# Antibody Fv variants against a bacterial cytoplasmic protein

An aspartate in the middle of an acidic strand stood out at the site on this target, a bacterial cytoplasmic protein shown here possibly as a single domain. A leucine and a tyrosine flanked it, offering nonpolar surface next to the charge.

Target sequence: MWIGCLEIELYLPGINSLKEKRVILKSIKSKLRAKYNVGVAEIGDNDKWQRAVLGIVGISNDRREINSQLDQILNWLDKEREFDILDYEVKFY

Starting Fv, heavy chain (HC) then light chain (LC): VH: DVQLVESGGGLVQPGGSLRLSCTVSGIDVRHRSFTWVRQAPGKGLEYIGYIFGGGRTNYADSVKGRFTISKDTSKNTVYLQMNSLRAEDTAVYYCARYRGRYQKLSLWGQGTLVTVSS VL: DIQMTQSPSTLSASVGDRVTITCQSSQNVYDNKYLSWYQQKPGKAPKLLIYWAKILQSGVPSRFSGSGSGTEFTLTISSLQPDDFATYYCAGAFDDDSITFGQGTKLEIK

The predicted pose of the binder on its target:
Amino acid sequence: MWIGCLEIELYLPGINSLKEKRVILKSIKSKLRAKYNVGVAEIGDNDKWQRAVLGIVGISNDRREINSQLDQILNWLDKEREFDILDYEVKFY
Amino acid sequence: DVQLVESGGGLVQPGGSLRLSCTVSGIDVRHRSFTWVRQAPGKGLEYIGYIFGGGRTNYADSVKGRFTISKDTSKNTVYLQMNSLRAEDTAVYYCARYRGRYQKLSLWGQGTLVTVSS
Amino acid sequence: DIQMTQSPSTLSASVGDRVTITCQSSQNVYDNKYLSWYQQKPGKAPKLLIYWAKILQSGVPSRFSGSGSGTEFTLTISSLQPDDFATYYCAGAFDDDSITFGQGTKLEIK
Repeated sequence: MWIGCLEIELYLPGINSLKEKRVILKSIKSKLRAKYNVGVAEIGDNDKWQRAVLGIVGISNDRREINSQLDQILNWLDKEREFDILDYEVKFY
Repeated sequence: DVQLVESGGGLVQPGGSLRLSCTVSGIDVRHRSFTWVRQAPGKGLEYIGYIFGGGRTNYADSVKGRFTISKDTSKNTVYLQMNSLRAEDTAVYYCARYRGRYQKLSLWGQGTLVTVSS
Repeated sequence: DIQMTQSPSTLSASVGDRVTITCQSSQNVYDNKYLSWYQQKPGKAPKLLIYWAKILQSGVPSRFSGSGSGTEFTLTISSLQPDDFATYYCAGAFDDDSITFGQGTKLEIK
């Protein structure tokens, strides 16, 4: 059994409040859960409303399947217009 | 091991152009952020600009409109295109991995020297 | 225009001394804590020492420490070693996503 953890740092250039940030993040989390079999949570809190960190976890008996899914998630997020990917890290357990 | 290696520096005349390369090994440049920083001989460090994982760029006012940062994910390389070069652009140019959550430059290349002179 | 001013510009000290370098910003750094410290030796690239004002980068000796918030920050070396003679730079991050370096502090032997 493999657990894949993806930490994604996001930049949200078009917002001016923590309320706007929360709306966008709720939408992202809902869409991720709808498209992929993953757990999603906000794991960074830095008071900058234009920045967020998402934690995404998947489980499989095949590490390569998790890698492919996490790569698909990164590519899907890269196409969204409300935010940009700043960086990411992947760990397996 | 993650490694950044700059190349493409050299002597160029004022008004000329030069493209620097930052070849990355050990990590994928796709969806990751990088910064260019320069240091004129005997002087301090000067931020030039960054490229975010999603491709968004930002530039210091001193180079805006003349310099462009880009990536080629197939070559795992970050570029600095420098146009309309001036004598004051003479410096060692470093690329560095930008860790945006921490806003830190965690890993630097060795630098490549650009000399702008007649 | 954002200014980062380090003091002193040059510092002479002996092995074993405790030294303090100050960095002052004309504006608050992002979140009052987004300040980093770098060490640079001649002919080498800078090396990250401290980020978030006070968090030690992995592999950096514990004799280095950082403190401060907002506009004023301090790098302290508790007991100088021969390897610590170098130039030190602070770098602040700001709301416009820019990074500004201080002018540097050269730490010299004696």

Numbering is sequential along each chain, and residues without an HC or LC label belong to the target. The structures and all effects on binding were computed predictions, not measurements.

That aspartate, Asp87, initially paired with HC Arg32, Arg97 and Arg99. The backbones of the first two HC loops bonded to Ile85 and Leu86, while the LC met the loop around Lys48. Each variant was compared with the parent, the best design up to that point.

## 1. HC R32N

HC R32N was predicted to impair binding severely. In CDR-H1, the arginine had formed a salt bridge with Asp87 and had both packed against and hydrogen-bonded to Tyr88. The shorter, neutral asparagine probably could not replace these contacts, and the variant had no reliable pose.

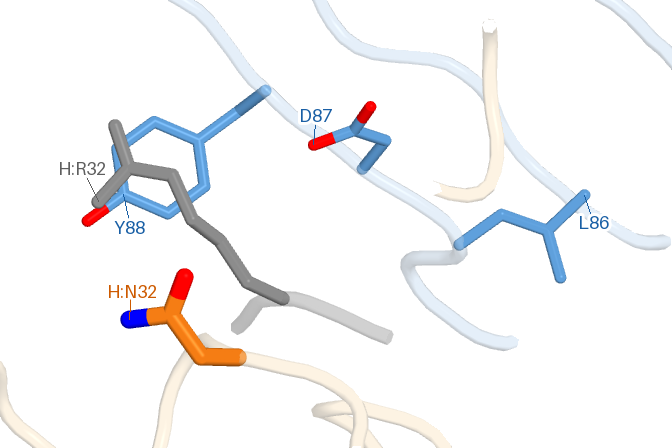
HC R32N near target Leu86, Asp87 and Tyr88, with the old side chain gray, the new one orange and target residues blue. The close-ups each come from a single predicted structure, whose polar contacts are dashed; only those that persist from model to model count as bonds in the text.

## 2. HC Y98N

Predicted affinity decreased with HC Y98N. This CDR-H3 tyrosine had only grazed Arg51 and Asp87, and the variant's placement was uncertain, so contacts did not explain the loss. The ring may have supported the loop's shape.

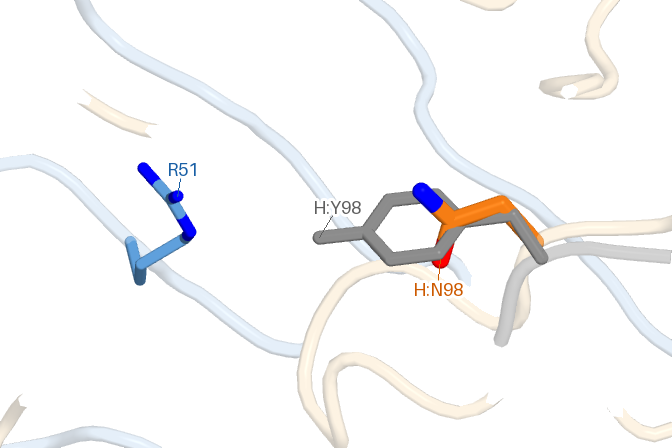
HC Y98N beside target Arg51.

## 3. HC Y98D

Aspartate at the same position, HC Y98D, also lowered predicted affinity and left the pose unresolved. A negative charge near Asp87 could be unfavorable, but since neutral asparagine fared poorly too, losing the ring was the simpler inference.

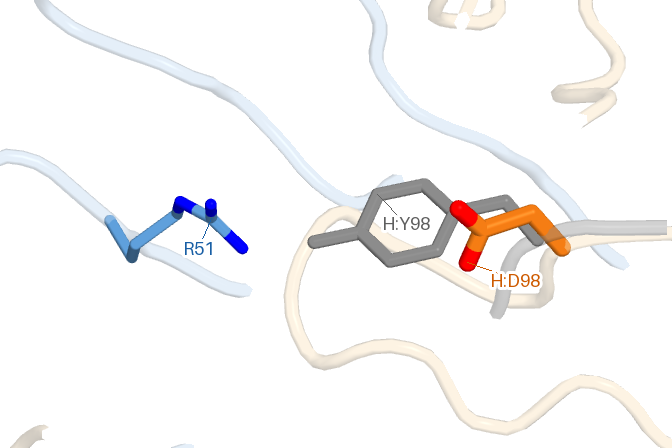
HC Y98D overlaid on the parent's pose, beside target Arg51.

## 4. HC G100L

HC G100L was predicted to improve binding and was carried forward. The CDR-H3 glycine had offered only a backbone hydrogen bond to Arg51. Leucine packed against Glu9, Leu86 and Asp87, with its backbone bonding to Asp87, and plausibly filled space that glycine left empty.

The surrounding contacts shifted as well. HC Arg30 gained a salt bridge to Asp78, HC Arg32 gained one to Glu89, and the HC Ser33 backbone bonded to Asp87. HC Phe52 lost its packing on Tyr11, HC Gly53 its backbone bond to Ile85, and HC Arg99 its salt bridge to Glu89.

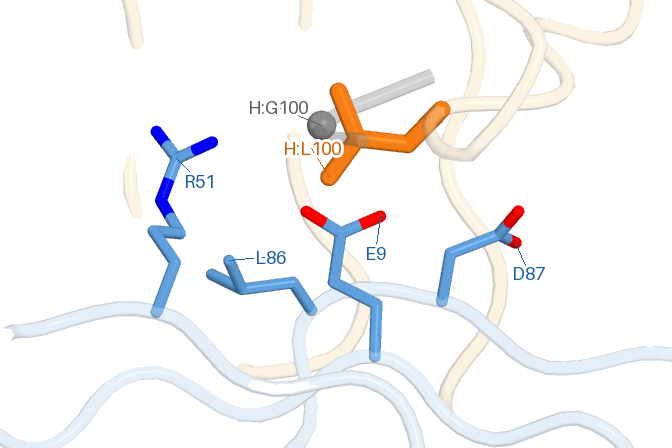
HC G100L among target Glu9, Arg51, Leu86 and Asp87.

## 5. HC R30K

HC R30K left predicted affinity about the same and was not kept. The arginine's salt bridge to helix residue Asp78 disappeared, and lysine merely brushed Asn75 and Tyr88. That ion pair apparently contributed little.

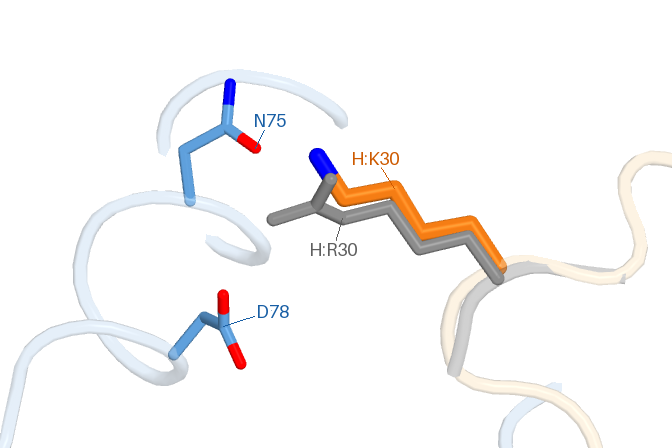
HC R30K near target Asn75 and Asp78.

## 6. LC Y30P

No clear change in binding was predicted for LC Y30P, so the parent stayed. The CDR-L1 tyrosine had hydrogen-bonded to Asn46 and packed on Lys48, whereas proline made no lasting contact. Lys48 switched its salt bridge from LC Asp97 to LC Asp95, suggesting an adaptable part of the interface.

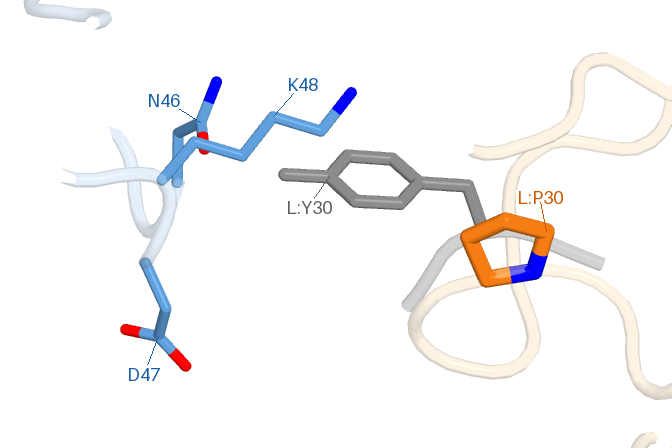
LC Y30P by target Asn46, Asp47 and Lys48.

## 7. HC R97H

Predicted affinity decreased sharply with HC R97H. From CDR-H3, the arginine had bridged Asp87 and Glu89 and hydrogen-bonded to the Tyr88 backbone. Histidine, shorter and mostly uncharged, seemed unable to span these groups, and no dependable pose emerged.

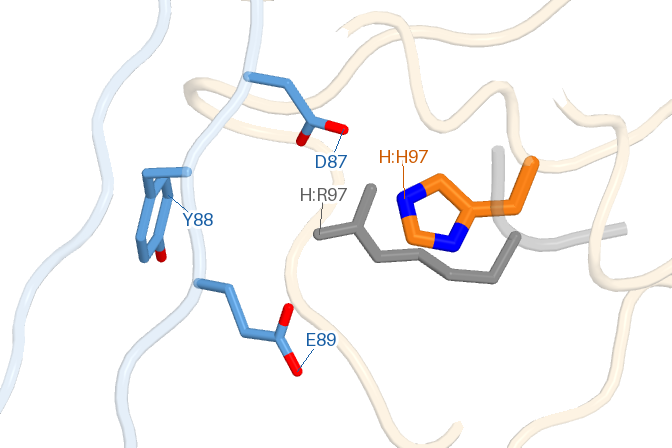
HC R97H facing target Asp87, Tyr88 and Glu89.

## 8. HC R101D

HC R101D caused a large drop in predicted affinity. This CDR-H3 arginine had paired with Glu7, packed on Ile43 and Val53, and bonded through its backbone to Glu9. The variant could not be placed reliably. Aspartate likely both removed packing surface and brought negative charge close to the glutamates.

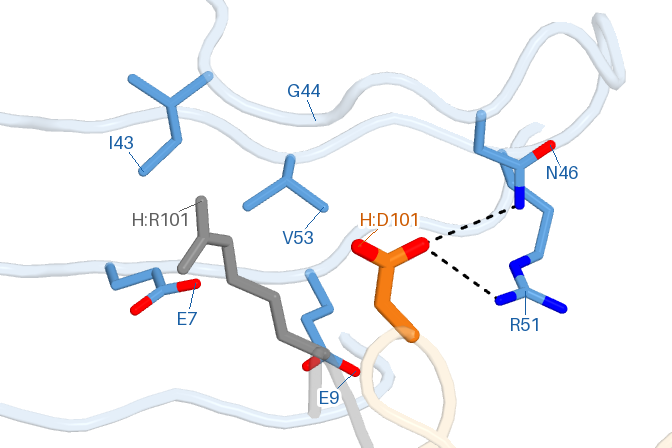
HC R101D with target Glu7, Glu9, Ile43 and Val53 among the surrounding residues.

## 9. HC R32K

Although it conserved the charge, HC R32K was predicted to impair binding greatly, with no trustworthy pose. In this parent, arginine paired with Glu89, lay against Tyr88, and hydrogen-bonded to that residue's side chain and backbone. Its flat guanidinium group, which donates hydrogen bonds in several directions, probably mattered beyond charge alone.

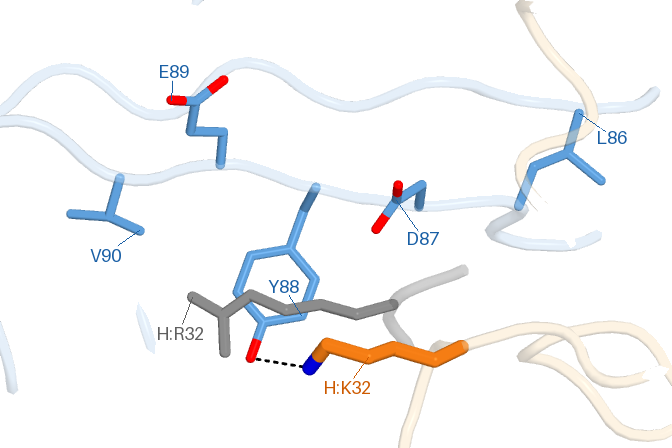
HC R32K along target Leu86, Asp87, Tyr88, Glu89 and Val90.

## 10. HC S33N

With HC S33N, predicted affinity decreased. The CDR-H1 serine had hydrogen-bonded to Asp87 through both side chain and backbone. Asparagine still packed there but bonded to the Leu86 backbone instead, and LC Tyr30 lost its bond to Asn46. The larger side chain may have fitted poorly so close to the strand.

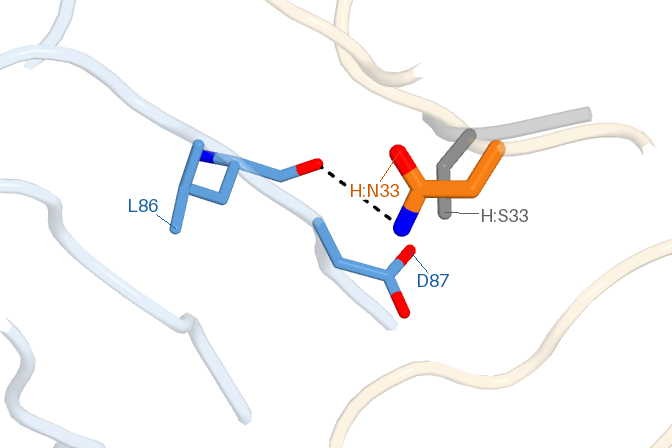
HC S33N against target Leu86 and Asp87.

## 11. LC D95S

LC D95S was essentially neutral for predicted binding and was not retained. The CDR-L3 aspartate's backbone had hydrogen-bonded to Lys48, while serine had no persistent contact, so this bond appeared dispensable.

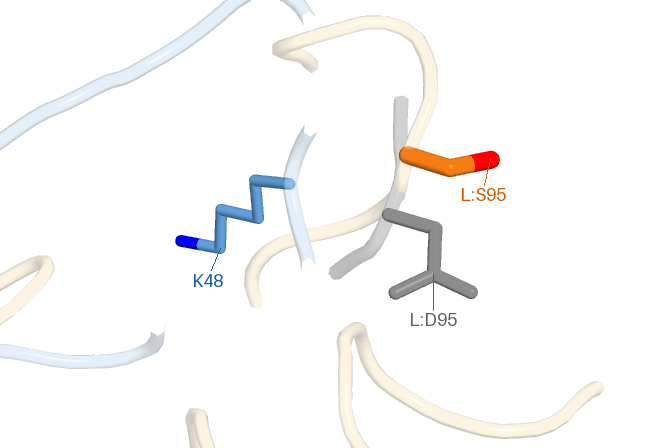
LC D95S near target Lys48.

## 12. HC R32W

Predicted affinity fell steeply for HC R32W, and its pose was undetermined. Tryptophan could in principle pack on Tyr88, but it could not reproduce arginine's hydrogen-bond pattern or its salt bridge to Glu89. Taken with asparagine and lysine, this suggested that the position needed arginine's reach, shape and charge together.

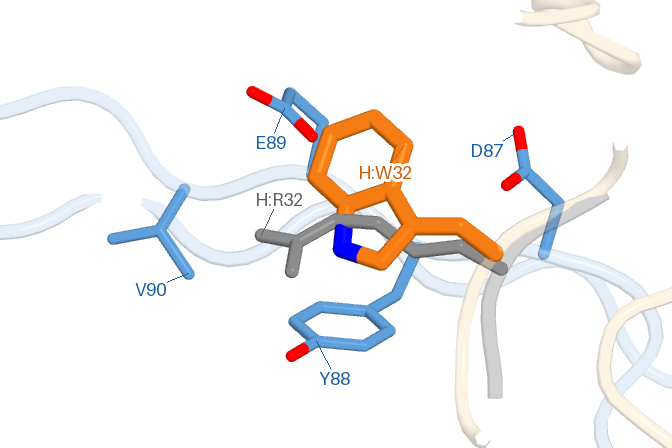
HC R32W overlaid on the parent's pose, near target Asp87, Tyr88, Glu89 and Val90.

## 13. LC D31N

Predicted affinity increased with LC D31N, which joined HC G100L in the parent. The CDR-L1 aspartate had sat close to the like charge of Asp45. Asparagine, similar in size but neutral, only lightly touched Asp45 and Asp47, so the gain most likely came from relieving repulsion.

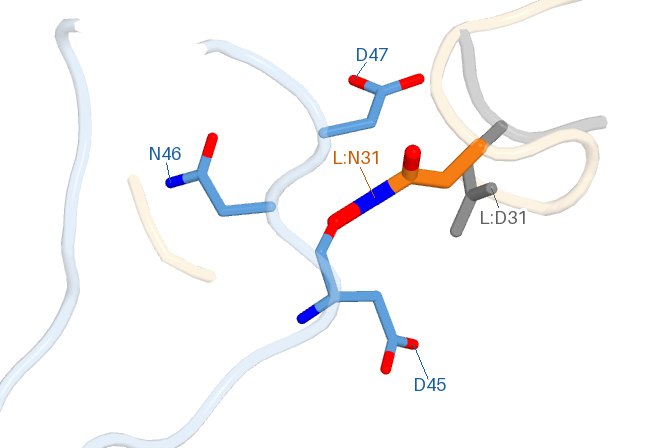
LC D31N beside target Asp45, Asn46 and Asp47.

## 14. HC R101W

HC R101W made little difference to predicted affinity, and arginine was kept. Tryptophan gave up the salt bridge to Glu7 but preserved packing on Glu7, Ile43 and Val53, adding contact with Gly44 and a backbone bond to Glu9. Given the aspartate result, the position seemed to accept a large side chain with or without positive charge.

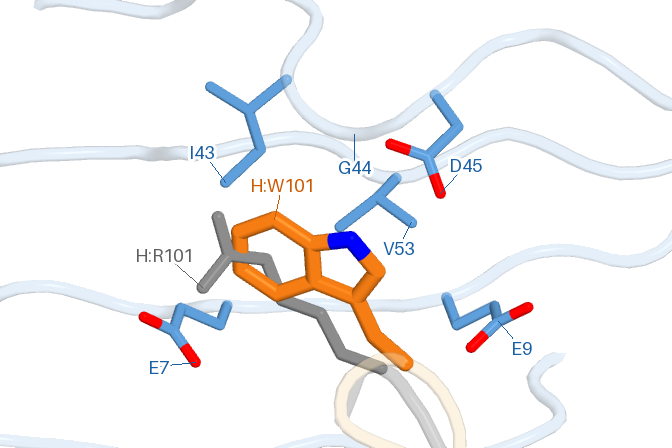
HC R101W with target Glu7, Glu9, Ile43, Gly44, Asp45 and Val53.

## 15. HC R99N

Binding was predicted to be roughly unchanged by HC R99N, which was set aside. The CDR-H3 arginine had paired with Glu7 and packed on Glu89; asparagine hydrogen-bonded to Glu89 instead. A neutral polar contact apparently sufficed here.

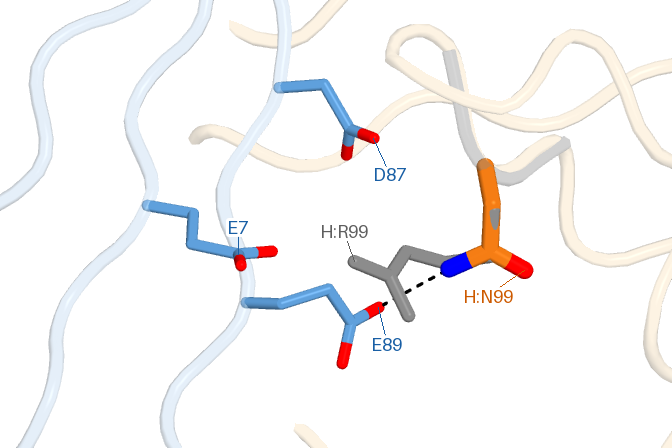
HC R99N near target Glu7, Asp87 and Glu89.

## 16. HC G54N

HC G54N was predicted to improve binding and was adopted. Asparagine preserved the CDR-H2 glycine's backbone bond to Ile85, while adding a hydrogen bond to Asp84 and packing on Asp84 and Leu86. HC Tyr102 gained packing on Glu7, and HC Arg56 lost its packing on Tyr11 and salt bridge to Asp84. Asparagine tolerates many backbone conformations typical of glycine, which may have let it add contacts without disturbing the strand pairing.

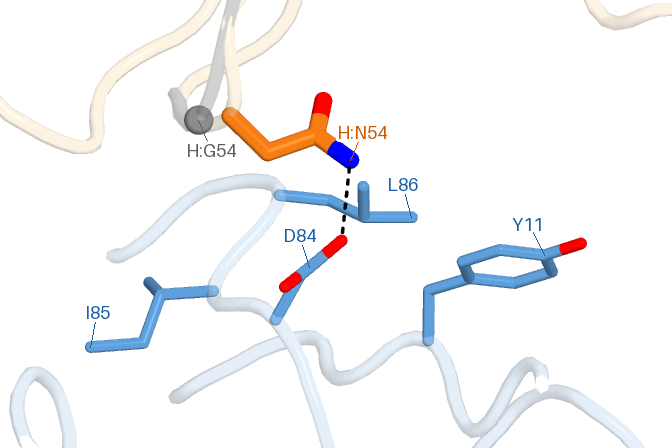
HC G54N near target Tyr11, Asp84, Ile85 and Leu86.

## Final design and the target's preferences

The best design combined HC G54N/G100L with LC D31N. Its predicted affinity was far higher than that of the starting Fv, and its interface was modelled with confidence.

Final sequences: VH: DVQLVESGGGLVQPGGSLRLSCTVSGIDVRHRSFTWVRQAPGKGLEYIGYIFGNGRTNYADSVKGRFTISKDTSKNTVYLQMNSLRAEDTAVYYCARYRLRYQKLSLWGQGTLVTVSS VL: DIQMTQSPSTLSASVGDRVTITCQSSQNVYNNKYLSWYQQKPGKAPKLLIYWAKILQSGVPSRFSGSGSGTEFTLTISSLQPDDFATYYCAGAFDDDSITFGQGTKLEIK

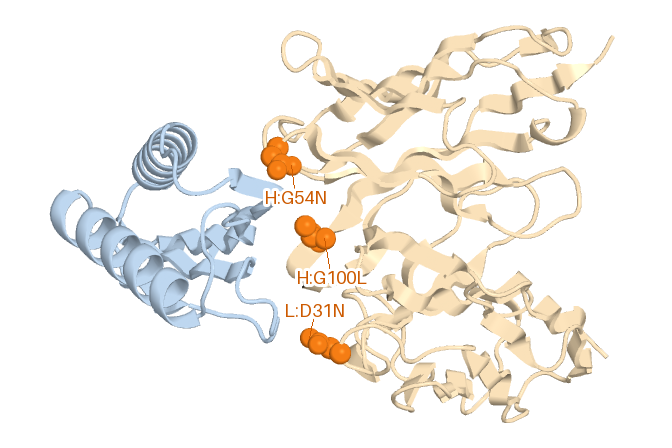
The final complex, with the target pale blue, the binder pale orange and side chains that differ from the start as orange spheres.

The predictions favored an interface centered on the strand from Asp84 to Glu89. Arginines at HC 32 and 97 served Asp87, Tyr88 and Glu89, with a small serine at HC 33 close to the strand. Leucine at HC 100 and asparagine at HC 54 added packing around Leu86 while maintaining backbone hydrogen bonds to the strand. HC 101 suited a large side chain over Ile43 and Val53, and HC 98 did best as tyrosine despite scant contact.

The changes to avoid were replacing either central arginine, even with lysine at HC 32, enlarging HC Ser33 to asparagine, and placing acidic residues near Glu7 or Asp45. LC 31 was better neutral, whereas HC 30, HC 99, LC 30 and LC 95 tolerated the substitutions tried.